# A helical minibinder against a Sphingomonadales ATPase

The starting design is an 82-residue minibinder that lays two of its three helices against its target, an ATPase from Sphingomonadales. The target sequence may represent just one domain of that protein.

Target sequence: MRQIALPLDELRGGASSSLIITPSNATAFAGLGSAANWPRHCAILVGPARSGKSLMARYFSGQGGTVIDNAEANSAENLFNAWNRAQESVVPLLLISRWLPADWNIALPDLKSRLGSAMLLEIGAPDDEMVEQLLQKQLADRGAAITMDALSYVKRRIERSYAGIESFARAANAMALAENAPVNLTLVKKVLDA

Starting design: SIESRLLFRILELLAEFFKAKQIIEENGIEDDEELEKIIDEFEDVAENPELSLEEIVKKLEEILKELNKVVAERLKEVKANQ

Predicted starting complex, target first:
Amino acid sequence: MRQIALPLDELRGGASSSLIITPSNATAFAGLGSAANWPRHCAILVGPARSGKSLMARYFSGQGGTVIDNAEANSAENLFNAWNRAQESVVPLLLISRWLPADWNIALPDLKSRLGSAMLLEIGAPDDEMVEQLLQKQLADRGAAITMDALSYVKRRIERSYAGIESFARAANAMALAENAPVNLTLVKKVLDA
Amino acid sequence: SIESRLLFRILELLAEFFKAKQIIEENGIEDDEELEKIIDEFEDVAENPELSLEEIVKKLEEILKELNKVVAERLKEVKANQ
């Protein structure tokens, strides 16, 4: 399976970042573009930290939608009012959280019921393609390149989370700088054993 | 904005593309030379920094239509050979 790194306007304006799309996030992100079809004009985007939720929220706002990030930490009153405004105005409402709404401890039963009817968009854990591309990208952003044998070794042994990928990339870069060494198989074995 | 709408259209096309690739893998036809060429063309267009977002959308729509057509043809051949 292959991944696609989209060359966004940020890249065309001189930025070096890319949006990495794999089967693990494609459907959730695509769902942001079909807000006209969201039940009750509301969707909930759920995904782990660093999965790209906030970046996609910025593009969603660019379409004229309303965004509430960290929705699980917002007051029930504010969420209820935002829901009602979305129904009255037909401006789509996007709620963003790391957790499913069932885990938000919503005390207001009417709000809990309404959120249960919203479109649920879930970003899964990183698949093999996402791990590979994120490792290469995060090391490249720090000025390092990982060798192919090292990448294959790490891919099979790393924690399959966005935070785990970032933690490894940071540690590998720090060790490479400290040892004045490339990010090769020998170095990545040291990072993983530490 | 128009850029955001084009971005989300591209994401929709990517989701459809990945579904097609899954079908190819599940049916054991990933080594088909024509399918490989179409897949490579799709990926090359999607990642091409020289194309505008509008050009990318237009090209990906055409390529995905051809991909789905060839997948359907190959699936008929697989079933006919049972």
């Amino acid at each position: 399976m292959r991944q696609i790194a989209l060359p966004l306007d940020e890249l065309r304006g001189g930025a070096s970042s890319s949006l990495i799309i794999t089967p693990s996030n494609a459907t959730a992100f695509a769902g942001l573009g079909s807000a006209a079809n969201w039940p009750r004009h509301c969707a909930i985007l759920v995904g782990p930290a660093r999965s790209g939720k906030s970046l996609m929220a910025r593009y969603f706002s660019g379409q004229g939608g309303t965004v509430i990030d960290n929705a699980e930490a917002n007051s029930a009153e504010n969420l209820f009012n935002a829901w009602n405004r979305a129904q009255e105005s037909v401006v789509p409402l996007l709620l963003i959280s790391r957790w499913l709404p069932a885990d938000w401890n919503i005390a207001l039963p009417d709000l809990k019921s309404r959120l249960g009817s919203a479109m649920l968009l879930e970003i899964g854990a990183p698949d093999d393609e996402m791990v590979e591309q994120l490792l290469q990208k995060q090391l490249a952003d720090r000025g390092a390149a990982i060798t192919m044998d090292a990448l294959s070794y790490v891919k099979r042994r790393i924690e399959r989370s966005y935070a785990g990928i970032e933690s490894f990339a940071r540690a590998a870069n720090a060790m490479a700088l400290a040892e004045n060494a490339p990010v090769n198989l020998t170095l990545v074995k040291k990072v993983l054993d530490a | 904005s128009i850029e955001s709408r084009l971005l989300f259209r591209i994401l929709e096309l990517l989701a459809e593309f990945f579904k097609a690739k899954q079908i190819i893998e599940e049916n054991g036809i990933e080594d088909d030379e024509e399918l490989e060429k179409i897949i490579d063309e799709f990926e090359d267009v999607a990642e091409n920094p020289e194309l505008s977002l509008e050009e990318i959308v237009k090209k990906l729509e055409e390529i995905l239509k051809e991909l789905n057509k060839v997948v359907a043809e190959r699936l008929k051949e697989v079933k006919a050979n049972q």

All structures and binding effects described here are computed, and none has been measured.

The binder's first helix supplies most of the interface. Its Ser1 and Ser4 hydrogen-bond to the target backbone at Gly62 and Tyr59, and a hydrophobic stripe running from its Leu7 to its Phe18 lies across the target's helices and strands. The second helix follows the target's N-terminal segment, from Arg2 to Ala5.

Each step makes one or more swaps in the binder and is compared with the parent sequence, the best design up to that point.

## The hydrophobic stripe and its surroundings

The first step, L11Y, ranks far lower than the start. Binder Leu11 sits in the middle of the stripe, nestled among target Leu6, Ile21, Phe29 and Ala30. With tyrosine there, the binder can no longer be placed reliably on the target. The likely trouble is that this nonpolar hollow accommodates neither the long ring nor its hydroxyl, and leucine stays.

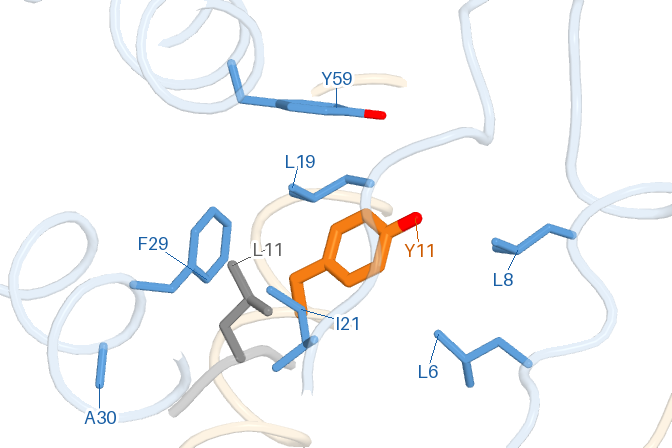
Binder swap L11Y, with the old side chain in gray, the new one in orange, and target residues including Leu6, Ile21, Phe29 and Ala30 in blue. Throughout, dashed lines are the polar contacts of just the one model drawn; only those that persist from model to model count as bonds in the text.

With L7K, predicted affinity falls sharply. Binder Leu7, one turn earlier in the helix, rests against target Tyr59. The lysine variant has no dependable binding geometry, so its contacts cannot be read, but a charged amine is plausibly costly on a surface that would shield it from water. The swap is dropped.

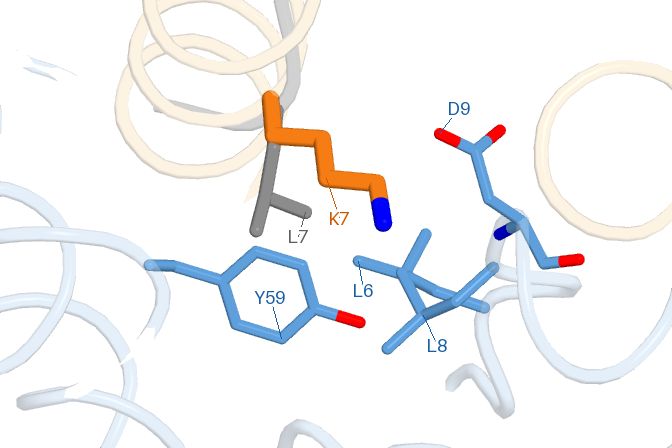
L7K laid onto the earlier design's pose, beside target Leu6, Leu8, Asp9 and Tyr59.

S52T leaves the ranking essentially unchanged. Position 52 lies in the loop before the binder's third helix, and neither serine nor threonine keeps up a contact with the target. An extra methyl group seems to have little to act on, and the parent sequence keeps serine.

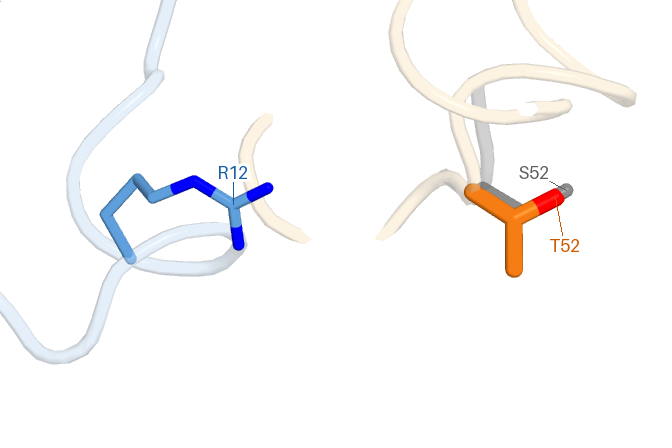
S52T on the binder, shown with target Arg12.

Together, L11A, L14I and E47D rank worse. Binder Ala11 still meets target Phe29 and Ala30 but no longer reaches Leu6 or Ile21. At binder position 14, leucine spans target Ile4, Leu6 and Ile21, whereas isoleucine retains only Ile4. On the second helix, Glu47 leans on target Ile4 and hydrogen-bonds to the backbone of Ala5, while the shorter aspartate merely skims that segment.

Binder Phe8 picks up target Phe29, but the overall picture suggests a thinner interface. No single swap can be blamed, and all three are set aside.

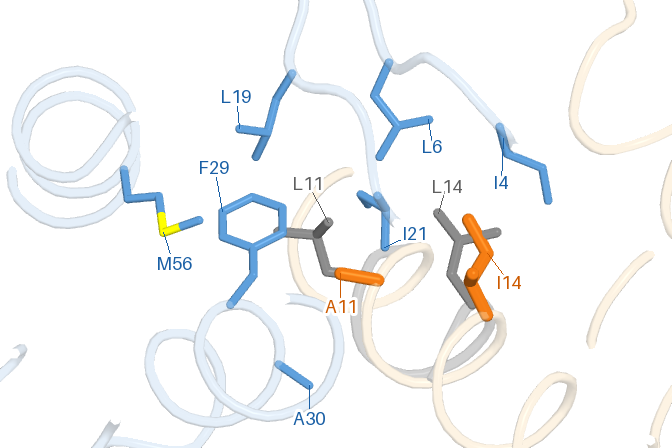
L11A and L14I among target residues including Ile4, Leu6, Ile21, Phe29 and Ala30.

L14A, made alone, ranks about level with the parent sequence. Alanine gives up most of leucine's packing and only grazes target Ile4 and Ile21, while binder Glu47 settles against target Ala5. Evidently the modelled interface can do without bulk at position 14, however well engaged the leucine looks. The swap is not carried forward.

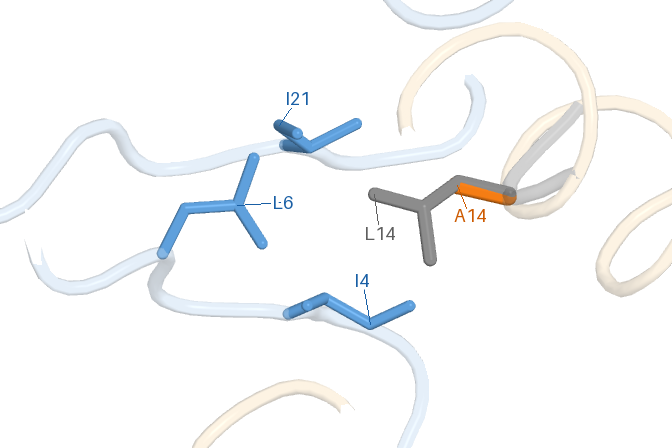
L14A facing target Ile4, Leu6 and Ile21.

The combination of F8I, F42Y and L53D is inferior by the score. In the parent sequence, binder Phe8 fills a site formed by target Leu32, Gly33, Met56, Tyr59, Phe60 and Gln63. Binder Phe42 touches target Ile4, and Leu53 on the third helix has no lasting contact with the target.

The variant's placement is too uncertain to interpret. Isoleucine may fill the aromatic ring's site poorly, tyrosine may bury a hydroxyl, or aspartate may unsettle the binder's own fold. This step cannot separate those possibilities, and none of its swaps is kept.

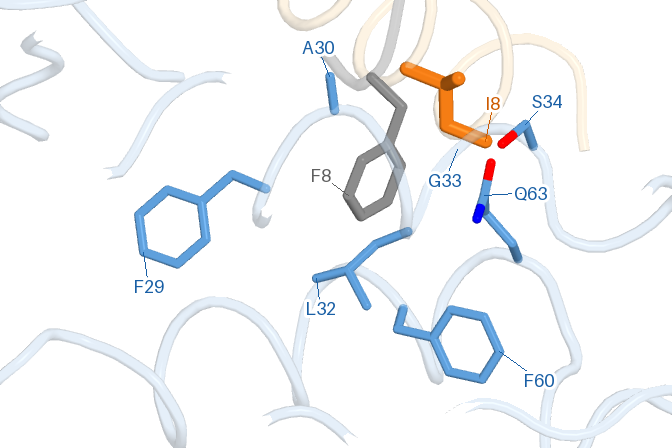
F8I laid onto the earlier design's pose, with target residues including Leu32, Gly33, Phe60 and Gln63.

## Along the target's N-terminal segment

E3Q makes no appreciable difference to predicted binding. Binder Glu3, near the beginning of the first helix, has no consistent partner, whereas glutamine reaches the target's own Leu11. That peripheral contact appears to be worth little, so glutamate remains.

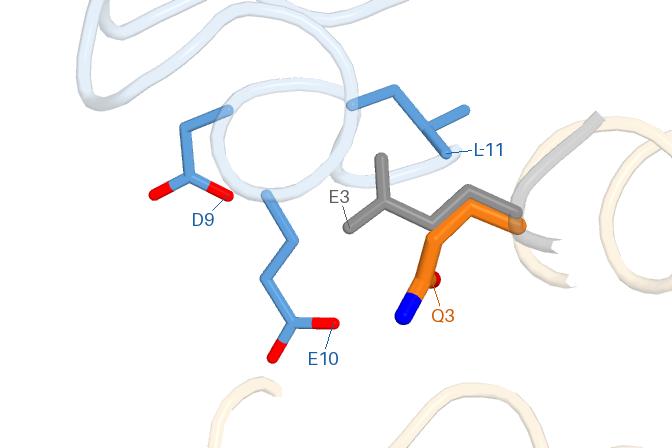
E3Q near target Asp9, Glu10 and Leu11.

K21Q ranks higher and becomes the new parent sequence. Binder Lys21, toward the far end of the first helix, only brushes target Met1 and Arg2. Glutamine lies against Met1, and nearby contacts fill in: binder Phe18 meets target Gln3, and binder Glu47 meets target Ala5. A reasonable inference is that removing a positive charge beside the target's arginine lets this segment lie closer.

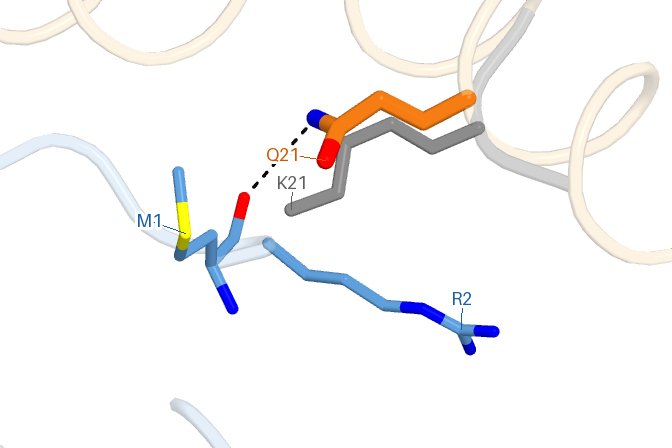
K21Q beside target Met1 and Arg2.

Predicted affinity rises when L7I, Q22K and I39Y are made together. Binder Ile7 keeps the contact with target Tyr59 and adds Leu8, preserving the nonpolar character that lysine took away. Binder positions 22 and 39 have no regular partners beforehand. Now Lys22 lightly touches target Met1, and Tyr39 on the second helix lies against target Arg2, whose long side chain and flat guanidinium suit an aromatic neighbour. Binder Leu11 also gains target Met56.

The benefit could come from either end of the interface, and all three swaps enter the parent sequence.

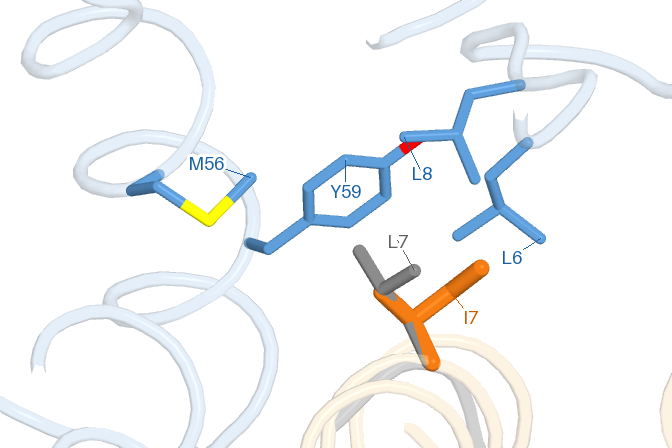
L7I with target Leu6, Leu8, Met56 and Tyr59.

E36D is predicted to diminish binding. Glu36 on the binder's second helix makes only glancing contact with target Arg2, while aspartate forms a salt bridge to it. Binder Lys22 and Glu43 also gain packing against target Met1 and Arg2, respectively, but binder Leu11 loses target Met56. Gains at the exposed edge may come at the expense of the centre, though the contacts do not clearly explain the result. Glu36 is retained.

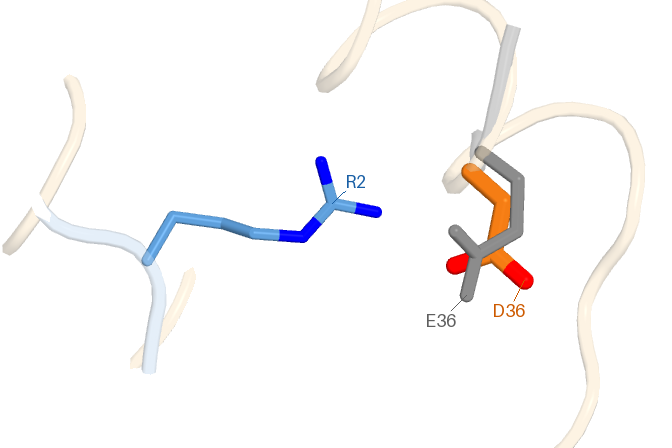
E36D next to target Arg2.

L14I, this time on its own, is superior by the score and is carried forward. In this background, leucine and isoleucine both contact target Ile4 and Ile21. The differences appear around them, as binder Phe18 and Phe42 gain target Ile4 and binder Lys22 gains target Met1.

Since alanine was tolerated here, the benefit probably reflects how the branched shape seats its neighbours more than any need for bulk. The same swap belonged to a lower-ranking trio on the starting sequence, which shows how little a combined result says about any one member.

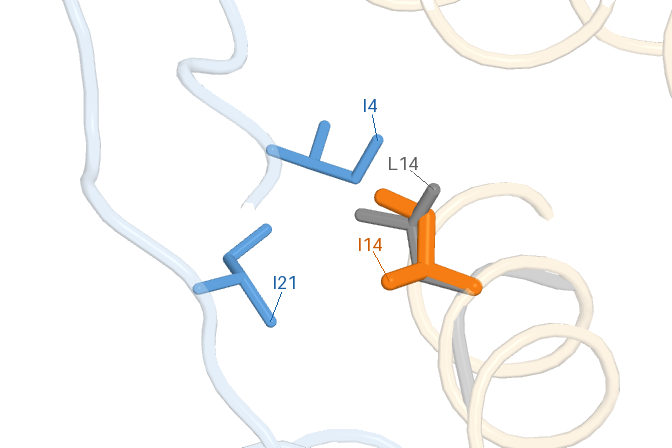
L14I against target Ile4 and Ile21.

## The aromatic site and the second helix

A step combining F8W, E43H and P49F ranks far worse. Binder Trp8 keeps the phenylalanine's neighbours, target Leu32, Gly33, Tyr59, Phe60 and Gln63, and adds Met56. Binder His43 gives up glutamate's salt bridge to target Arg2 and its packing with Arg2 and Ile4, instead touching target Met1 and hydrogen-bonding to the backbone of Gln3. In the binder's loop, Phe49 meets target Pro7 just as proline does.

Target Arg2 also changes partners, pairing with binder Glu25 and leaving Phe17 and Gln21, while binder Lys22 loses target Met1. This rearrangement, crowding by tryptophan or the loss of proline's rigidity could each contribute. The parent sequence stands.

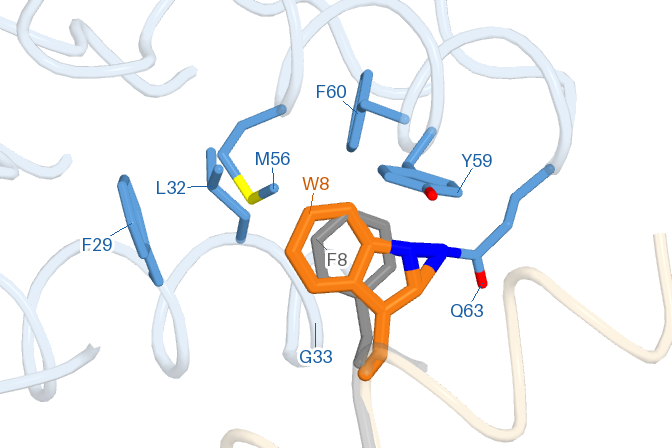
F8W surrounded by target residues including Leu32, Gly33, Met56, Tyr59, Phe60 and Gln63.

With R5A, D40E and E47V, predicted affinity falls. Binder position 5 is only marginally in touch with target Gln63 either way. Binder Asp40 forms a salt bridge with target Arg2 that the longer glutamate does not maintain. Valine's side chain cannot replace the hydrogen bond from binder Glu47 to the backbone of target Ala5, and it hardly reaches that strand.

Once again target Arg2 trades binder Phe17 and Gln21 for Glu25, and binder Lys22 parts from target Met1. The lost polar links are a plausible cause, although none is tested alone, and the swaps are discarded.

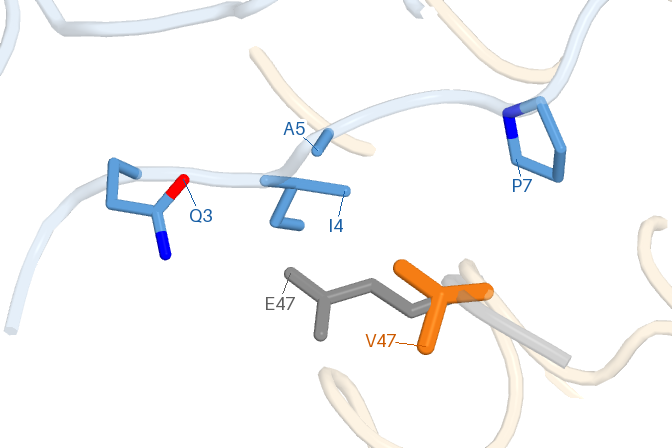
E47V alongside target Gln3, Ile4, Ala5 and Pro7.

## The ends of the first helix

E25Y ranks on a par with the parent sequence. Binder Glu25 rests on target Met1 and hydrogen-bonds to its backbone. Tyrosine makes no persistent contact, and binder Lys22 lets go of that methionine too. These links to the very tip of the target chain appear dispensable, and the swap is not adopted.

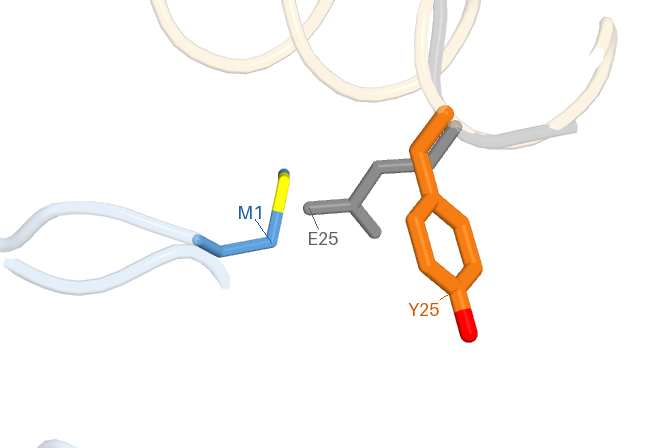
E25Y shown with target Met1.

For E3S, the ranking holds about steady. Binder Glu3 now sits near target Asp9, and serine removes that pairing of like charges without making a contact of its own. Elsewhere, binder Phe17 loses target Arg2 and Ile4, and binder Gln21 loses its hydrogen bond to the Arg2 backbone. The effects may cancel, or all may be small. Glutamate stays.

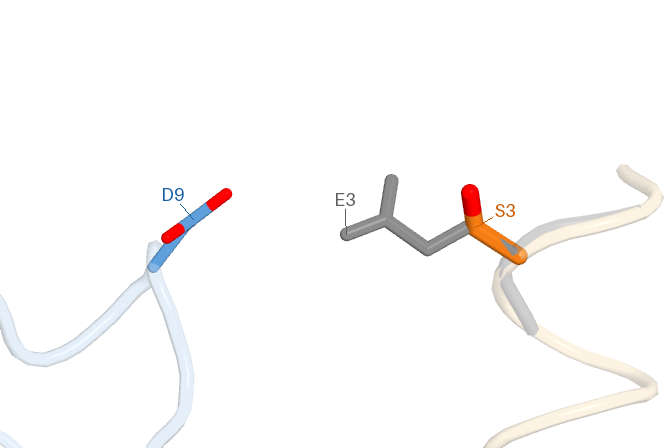
E3S shown with target Asp9.

## The interface as a whole

The best design overall carries L7I, L14I, K21Q, Q22K and I39Y. It ranks far higher than the start, and its interface is predicted with confidence.

Final design: SIESRLIFRILELIAEFFKAQKIIEENGIEDDEELEKIYDEFEDVAENPELSLEEIVKKLEEILKELNKVVAERLKEVKANQ

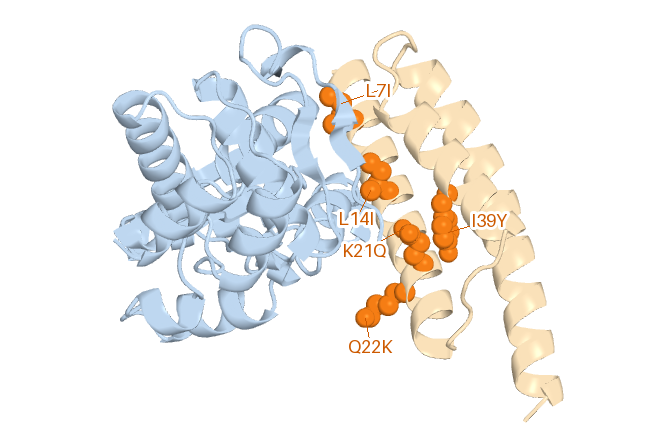
The whole final complex, with the target in pale blue, the binder in pale orange and the side chains that differ from the start as orange spheres.

The predictions favor a closely fitted hydrophobic stripe on the binder's first helix. That means an aliphatic residue at position 7 against target Leu8 and Tyr59, phenylalanine at 8 between the target's helices, and leucine at 11 against target Ile21, Phe29 and Met56. Position 14 tolerates alanine but does best with isoleucine. Binder Phe18 bridges the target's N-terminal segment and the region from Ile21 to Ala26, though it is never varied.

Along that N-terminal segment, the favored binder has neutral glutamine at 21 and surrounds target Arg2 with its Tyr39, Glu36, Asp40 and Glu43, while its Glu47 reaches the backbone of target Ala5. Support for binder positions 39, 40, 43 and 47, like that for Phe8 and Ile7, comes only from combined swaps.

The clearest things to avoid in the binder are lysine at 7 and tyrosine at 11, followed by aspartate at 36 despite its salt bridge. Replacing Phe8, or changing the length or charge of the second helix's interface acids, also looks risky. The swaps tried at binder positions 3, 25 and 52 hardly move predicted binding.